The target was the lichenan-specific phosphotransferase enzyme IIA component, part of a bacterial sugar uptake system. Its site was a largely helical surface, with a hydrophobic strip bordered by polar and charged side chains.

Target sequence: MEELEMQIMNIIVNAGDCKNHAYEALKKAKEKKYEEAEKEMELAEDAIARAHDYQTAMIQKEASGEKVEFSVLFVHAQDHLMTTMSEKNLIQEIIELRKSINC

Starting 94-residue minibinder: SSFIERAIKLVFMDGDDLVEEIEEITDDDDEIGELIVKILRQLRQFPDEEIVTLFQYAAENIDSEEKVFEFAEENGYKSDDLVELVLMFIKLVN

Structure prediction before any mutation:
């Protein structure tokens, strides 16, 4: 398994982990379990940070002259990372709104 | 084939049996094993029928990822995430 392909897969799975934790946090917030929701959002932040680290490693390889082959899975990895970050940020705002109206 | 049957079985496998099977498939490669575990956990969010159908199609079309995404779209699957997970799993265990 090539290192670049492993980086692409790690972007996708860690972005997926972020999304899962963020939506679990939202579920906890709907149940008014705000401390548990915060813990899940921390895990979501950890996951997206890992995905960014893999993306950074891949960009550094390209900048060093290594050819990054343009594949469908690579395109989806980038799209997945960006949309997941947006979803996480919006979920954080929704959780904060729910806390403010239920206090 | 037996590879696809084994892949599908892993999606629905639990506990110590799953750990043993992953260790055998990965030849004790911890990085690949961790990826497989994460992929399987995420796959389980999707309907069983979609998982099985997509695995079968992807196995026959592994050399054309575009066809797998097109197939999923044509069949009304809600998310590209399922296709990504299936393709990654097949690449890791094949």
């Amino acid at each position: 398994m090539e290192e670049l392909e492993m980086q692409i897969m790690n972007i996708i799975v860690n972005a997926g982990d972020c999304k899962n934790h963020a939506y679990e946090a939202l579920k906890k917030a709907k149940e008014k379990k705000y401390e548990e929701a915060e813990k899940e959002m921390e895990l979501a932040e950890d996951a997206i940070a890992r995905a960014h680290d893999y993306q950074t490693a891949m960009i550094q390889k390209e900048a060093s002259g290594e050819k990054v082959e343009f594949s469908v899975l690579f395109v989806h990895a980038q799209d997945h990372l960006m949309t997941t970050m947006s979803e996480k940020n919006l979920i954080q705002e929704i959780i904060e709104l729910r806390k403010s109206i239920n206090c | 084939s037996s590879f696809i049957e084994r892949a599908i079985k892993l999606v629905f496998m639990d506990g110590d049996d799953l750990v043993e099977e992953i260790e055998e498939i990965t030849d004790d490669d911890d990085e690949i094993g961790e990826l497989i575990v994460k992929i399987l956990r995420q796959l389980r969010q999707f309907p069983d029928e979609e998982i099985v159908t997509l695995f079968q199609y992807a196995a026959e079309n592994i050399d054309s990822e575009e066809k797998v995404f097109e197939f999923a779209e044509e069949n009304g699957y809600k998310s590209d995430d399922l296709v990504e997970l299936v393709l990654m799993f097949i690449k890791l265990v094949n």

The binder's helix 3 lay along target Met6, Met9 and Val13 and reached Asp17. Helices 5 and 6 covered target Val72, Leu73 and His76, with helix 6 extending to Ile12 and Met9. Nothing was measured in the lab: all structures were computed, and each effect was judged from how a prediction model rated the interface.

## Design 1

F55I+D81E was predicted to be beneficial and replaced the starting design as the parent sequence. In helix 6, binder Asp81 had formed a salt bridge with target Lys19. The longer Glu81 packed against target His80 instead, and binder Glu84 gained a hydrogen bond to that histidine. Position 55, in helix 4, had no steady contact with either side chain, so the gain probably came from Glu81, although it was not tested alone.

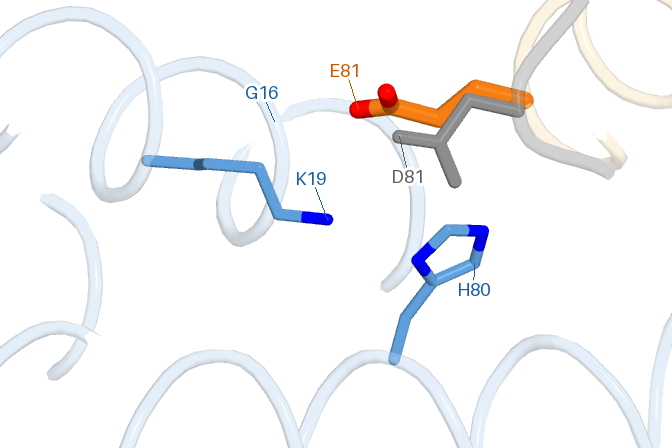
D81E near target Lys19 and His80, with the old side chain gray, the new one orange and target residues blue. Here and below, any dashes link polar atoms that lie close in one sampled model; some don't hold up in repeat predictions, and the text doesn't count them.

## Design 2

With L35R+F69W+M88E, computed binding went down sharply, and the model could not place the binder reliably. Binder Leu35 had covered target Met6, Met9 and Val13, Phe69 had rested on target Val72 and His76, and Met88 on target Met9 and Ile12. Burying charges against this greasy strip was probably costly, and the bulkier tryptophan may have contributed.

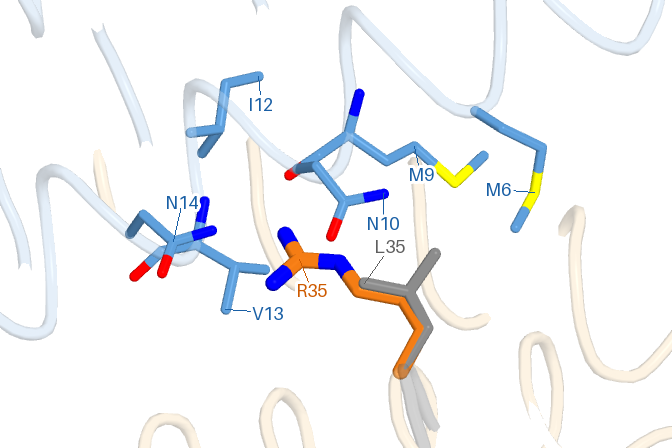
L35R, laid onto the earlier design's pose, beside target Met6, Met9 and Val13.

## Design 3

L35V+E65L+E84I was predicted to be neutral, and the parent sequence was retained. Binder Val35 reached only target Met6. In helix 5, Leu65 kept touching target Val72 but lost the glutamate's hydrogen bonds to the backbone of Val72 and Leu73. Binder Ile84 gave up hydrogen bonds to target His76 and His80 while adding packing on Ile12, which may have offset the losses.

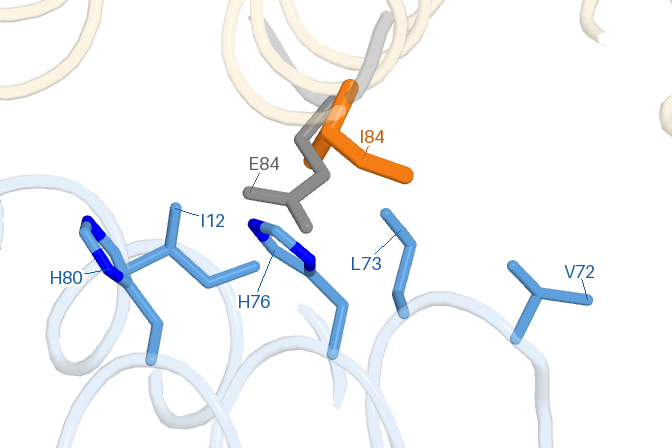
E84I among target Ile12, Leu73, His76 and His80.

## Design 4

F69M+E81R+E84Q underperformed in silico by a wide margin. Binder Met69 only grazed target His76, where the aromatic ring had covered both it and Val72. Binder Arg81 left target His80 and may have been repelled by nearby Lys19, while Gln84 held only target His76. Any of these could have loosened this side of the interface.

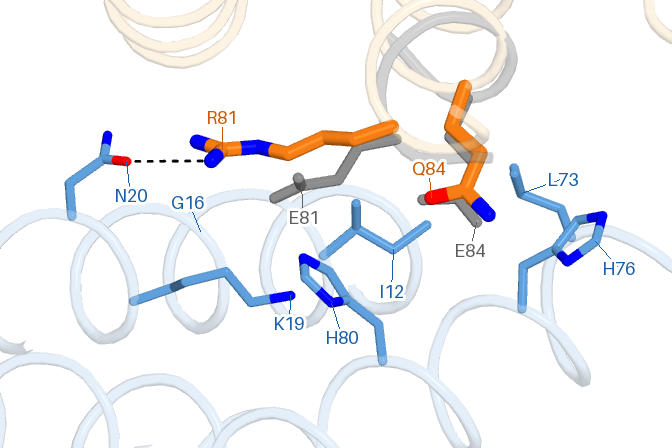
E84Q and E81R near target Lys19, His76 and His80.

## Design 5

I32F+L35V+M88F was predicted to be severely damaging. Binder Phe88 touched more of the target than methionine had, adding Glu5, Ile8 and Leu73. However, binder Phe32 and Val35 both lost target Met6, as did the unchanged Glu31. A large ring at 88 may have displaced helix 3, or the mutations in that helix may have sufficed.

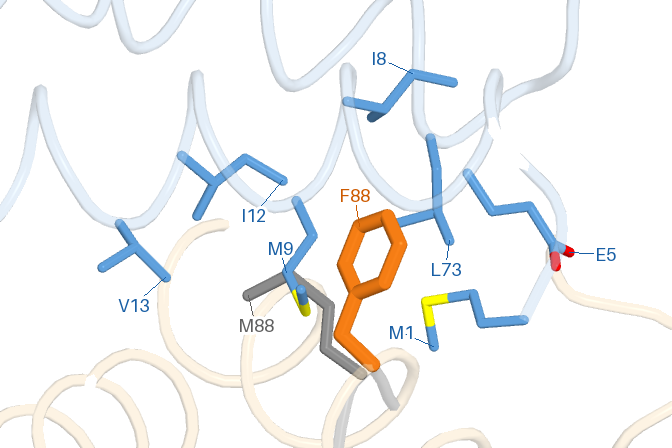
M88F against target Glu5, Ile8, Met9, Ile12 and Leu73.

## Design 6

Computed binding stayed about level with Q45Y+E84S, which was not carried forward. The binder's loop residue Tyr45 packed on target Asn20, which glutamine had only brushed. Binder Ser84 lost target Leu73 and His80 but touched Ile12 and still hydrogen-bonded to His76, suggesting that position 84 did not need a long acidic side chain.

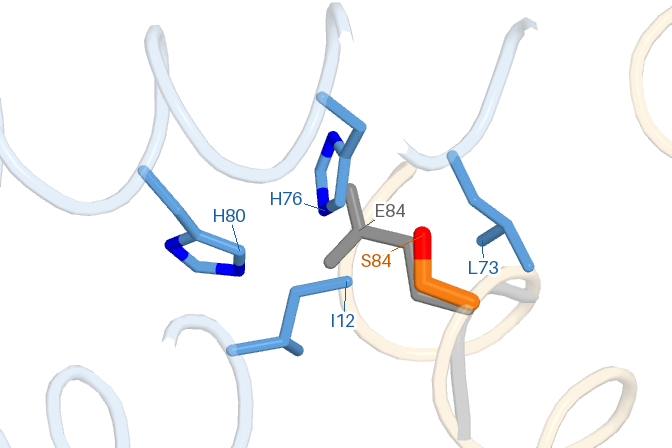
E84S beside target Ile12, His76 and His80.

## Design 7

K38A+E65L was inferior by the score. Binder Ala38 scarcely reached target Val13, on which the lysine had packed, and Leu65 again lacked the hydrogen bonds to the target backbone. A new salt bridge from binder Arg41 to target Asp17 did not compensate. Because E65L had been tolerated in design 3, shortening position 38 was a plausible cause, though the accompanying mutations differed.

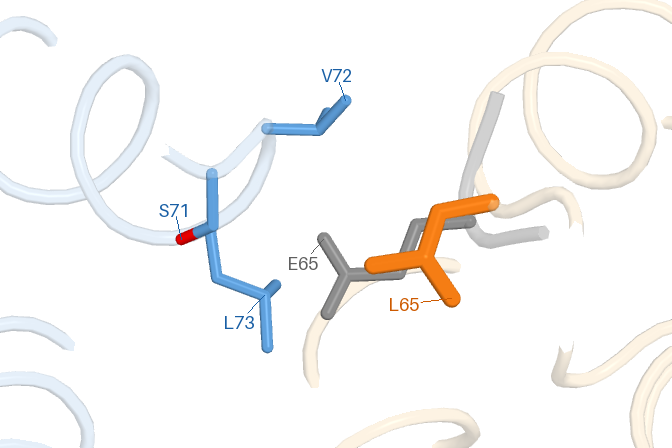
E65L next to target Ser71, Val72 and Leu73.

## Design 8

D80K+L87I+M88L was predicted to be tolerated, without displacing the parent sequence. Binder Lys80 packed on target His76 as aspartate had, and Ile87 preserved the contact with target Leu73. Binder Leu88 kept target Met9 and Ile12 and added Leu73. These helix 6 positions appeared to accept substitutions that maintained their packing.

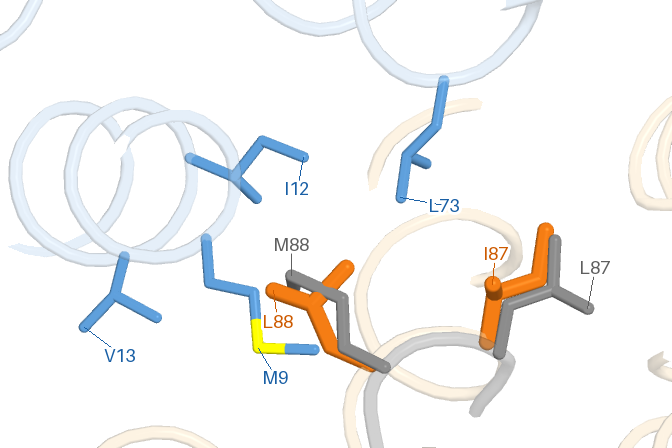
M88L and L87I facing target Met9, Ile12 and Leu73.

## Design 9

Computed binding fell with E65M+E84N. Binder Met65 touched target Leu73, but its side chain could not replace the glutamate's hydrogen bonds to the backbone. Binder Asn84 packed on target Ile12, Leu73 and His76 without hydrogen-bonding to either histidine. Design 3 had absorbed similar losses, so the contacts did not fully explain the drop.

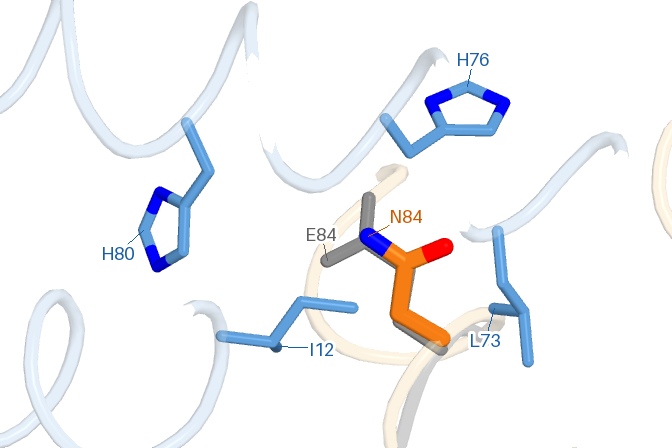
E84N among target Ile12, Leu73, His76 and His80.

## Design 10

K38M+E84S performed about the same as the parent sequence in silico and was set aside. Binder Met38 preserved the packing on target Val13, and Ser84 again hydrogen-bonded to target His76. Binder Gln42 lost its hydrogen bond to target Asp17. Taken with design 7, this suggested that length at position 38 was useful even without a charge.

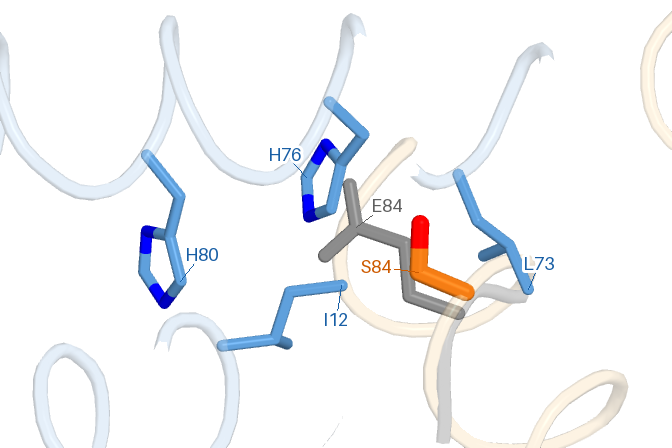
E84S with target His76 and neighboring Ile12, Leu73 and His80.

## Design 11

L35V+F69H+K91F was predicted to be deleterious. Binder Val35 again reached only target Met6, and His69 lost target Val72 while making little contact with His76. In helix 6, Phe91 packed on target Met1, Glu5 and Met9, but gave up the lysine's salt bridge to Glu5 and its contact with Leu73. The new packing apparently did not repay the combined losses.

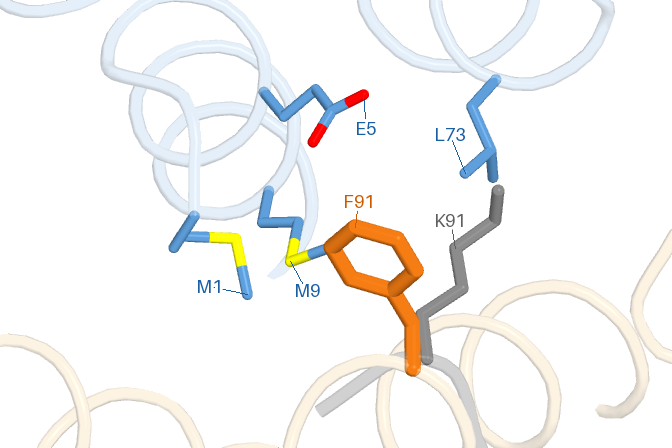
K91F near target Met1, Glu5, Met9 and Leu73.

## Design 12

I39K+Q45T+E81T was far inferior by the score, and the binder adopted a different pose. Binder Ile39, in helix 3, had packed on target Val13, whereas Lys39 sat by target Met6 and formed a salt bridge with Glu5. Neither binder Thr45 nor Thr81 held a steady contact. A charge at the hydrophobic position 39 may have driven the rearrangement.

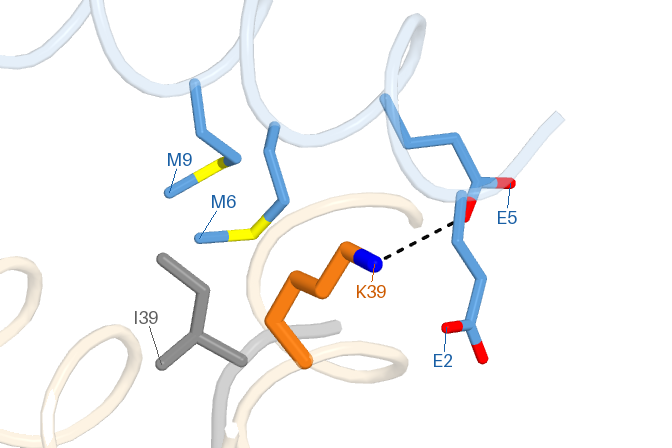
I39K near target Glu5 and Met6, with the old binder laid onto the new pose.

## Design 13

E65H+F69I underperformed in silico. Neither new side chain engaged the target steadily, so binder position 65 lost its backbone hydrogen bonds and position 69 its packing on target Val72 and His76. Binder Glu66 also lost target Val72. Helix 5 seemed to depend on the original pair for its hold.

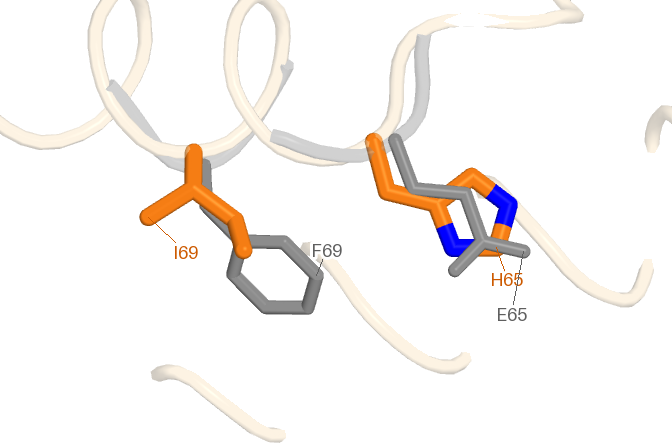
E65H and F69I, with the old binder laid onto the new pose and no target residue close enough to be drawn.

## Design 14

K38R+E84T+M88A was predicted to be advantageous and became the parent sequence. Binder Arg38 kept the packing on target Val13 and added a hydrogen bond to Asn14 and a salt bridge to Asp17, despite lying near the target's like-charged Arg50. Binder Thr84 packed on target Ile12 and His76 without the glutamate's hydrogen bonds, and Ala88 still touched target Met9 and Ile12.

Elsewhere, binder Gln45, Glu65 and Asp80 gained hydrogen bonds to target Asn20, Ser71 and His76, respectively. Smaller side chains may have let helix 6 settle while arginine secured the polar edge, but no variant separated these effects.

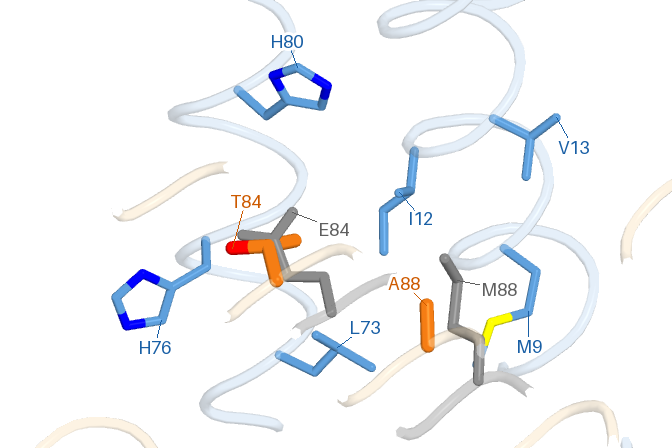
E84T and M88A facing target Met9, Ile12 and His76.

## Design 15

Computed binding went down steeply with E31L+L87W. Binder Leu31 made only glancing contact with target Met6, on which glutamate had packed. Binder Trp87 still touched target Leu73, but Glu65 and Lys91 both lost that residue. The large indole may have crowded out its neighbors, though the effect of Leu31 could not be excluded.

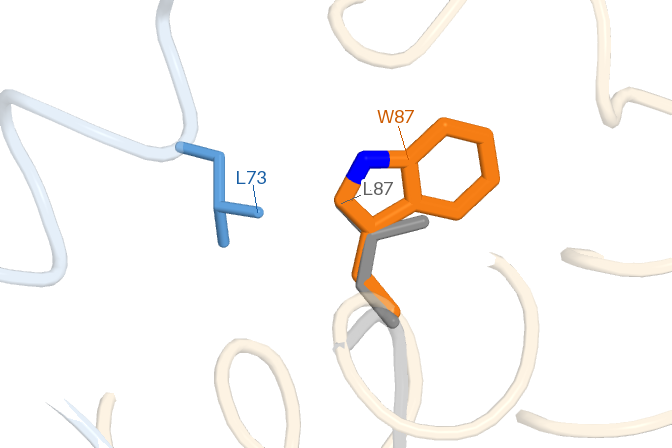
L87W beside target Leu73.

## Design 16

E31Q+L35A+F69E was predicted to be strongly deleterious. Binder Gln31 retained target Met6, but Ala35 hardly reached target Met6 or Val13, and Glu69 only skimmed target Val72 and His76. Binder Gln42 also lost its hydrogen bonds to target Asp17 and the Val13 backbone. Removing hydrophobic bulk from both helices 3 and 5 was the likeliest explanation.

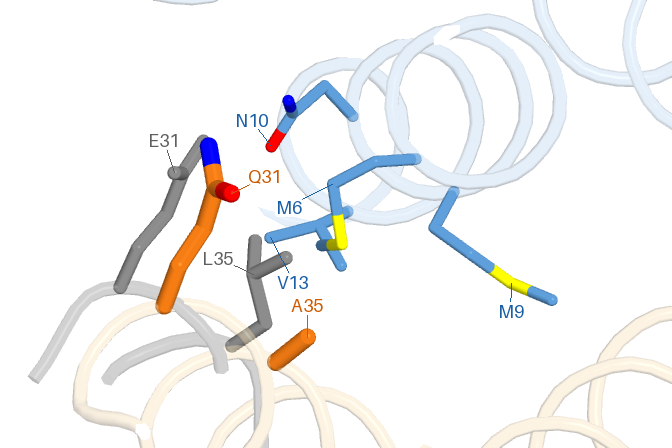
L35A and E31Q near target Met6 and Val13.

## What the predictions favored

Design 14 was the best overall. It carried K38R+F55I+D81E+E84T+M88A, had a confidently modelled interface, and far outperformed the starting design in silico.

Final sequence: SSFIERAIKLVFMDGDDLVEEIEEITDDDDEIGELIVRILRQLRQFPDEEIVTLIQYAAENIDSEEKVFEFAEENGYKSDELVTLVLAFIKLVN

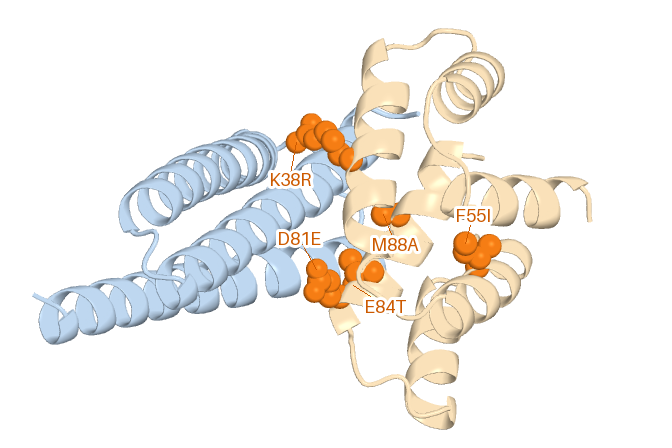
The final complex, with the target pale blue, the binder pale orange and side chains that differ from the start as orange spheres.

Since mutations always came in groups, the preferences at single positions were inferences. The predictions favored aliphatic side chains, binder Leu35 and Ile39, over target Met6 and Val13, and binder Phe69 over target Val72 and His76. Every design that replaced Phe69 scored lower. Facing target Met9 and Ile12, the best design used compact Thr84 and Ala88, although serine or isoleucine at 84 and leucine at 88 were tolerated.

Around this core, the predictions favored polar side chains with reach: binder Arg38 and Gln42 toward target Asp17, Glu65 toward target Ser71 and the adjoining backbone, and Glu81 toward target Lys19 and His80. They disfavored designs with charges at binder positions 35, 39, 69 or 88, alanine at 35 or 38, or large aromatic rings at 87 or 88.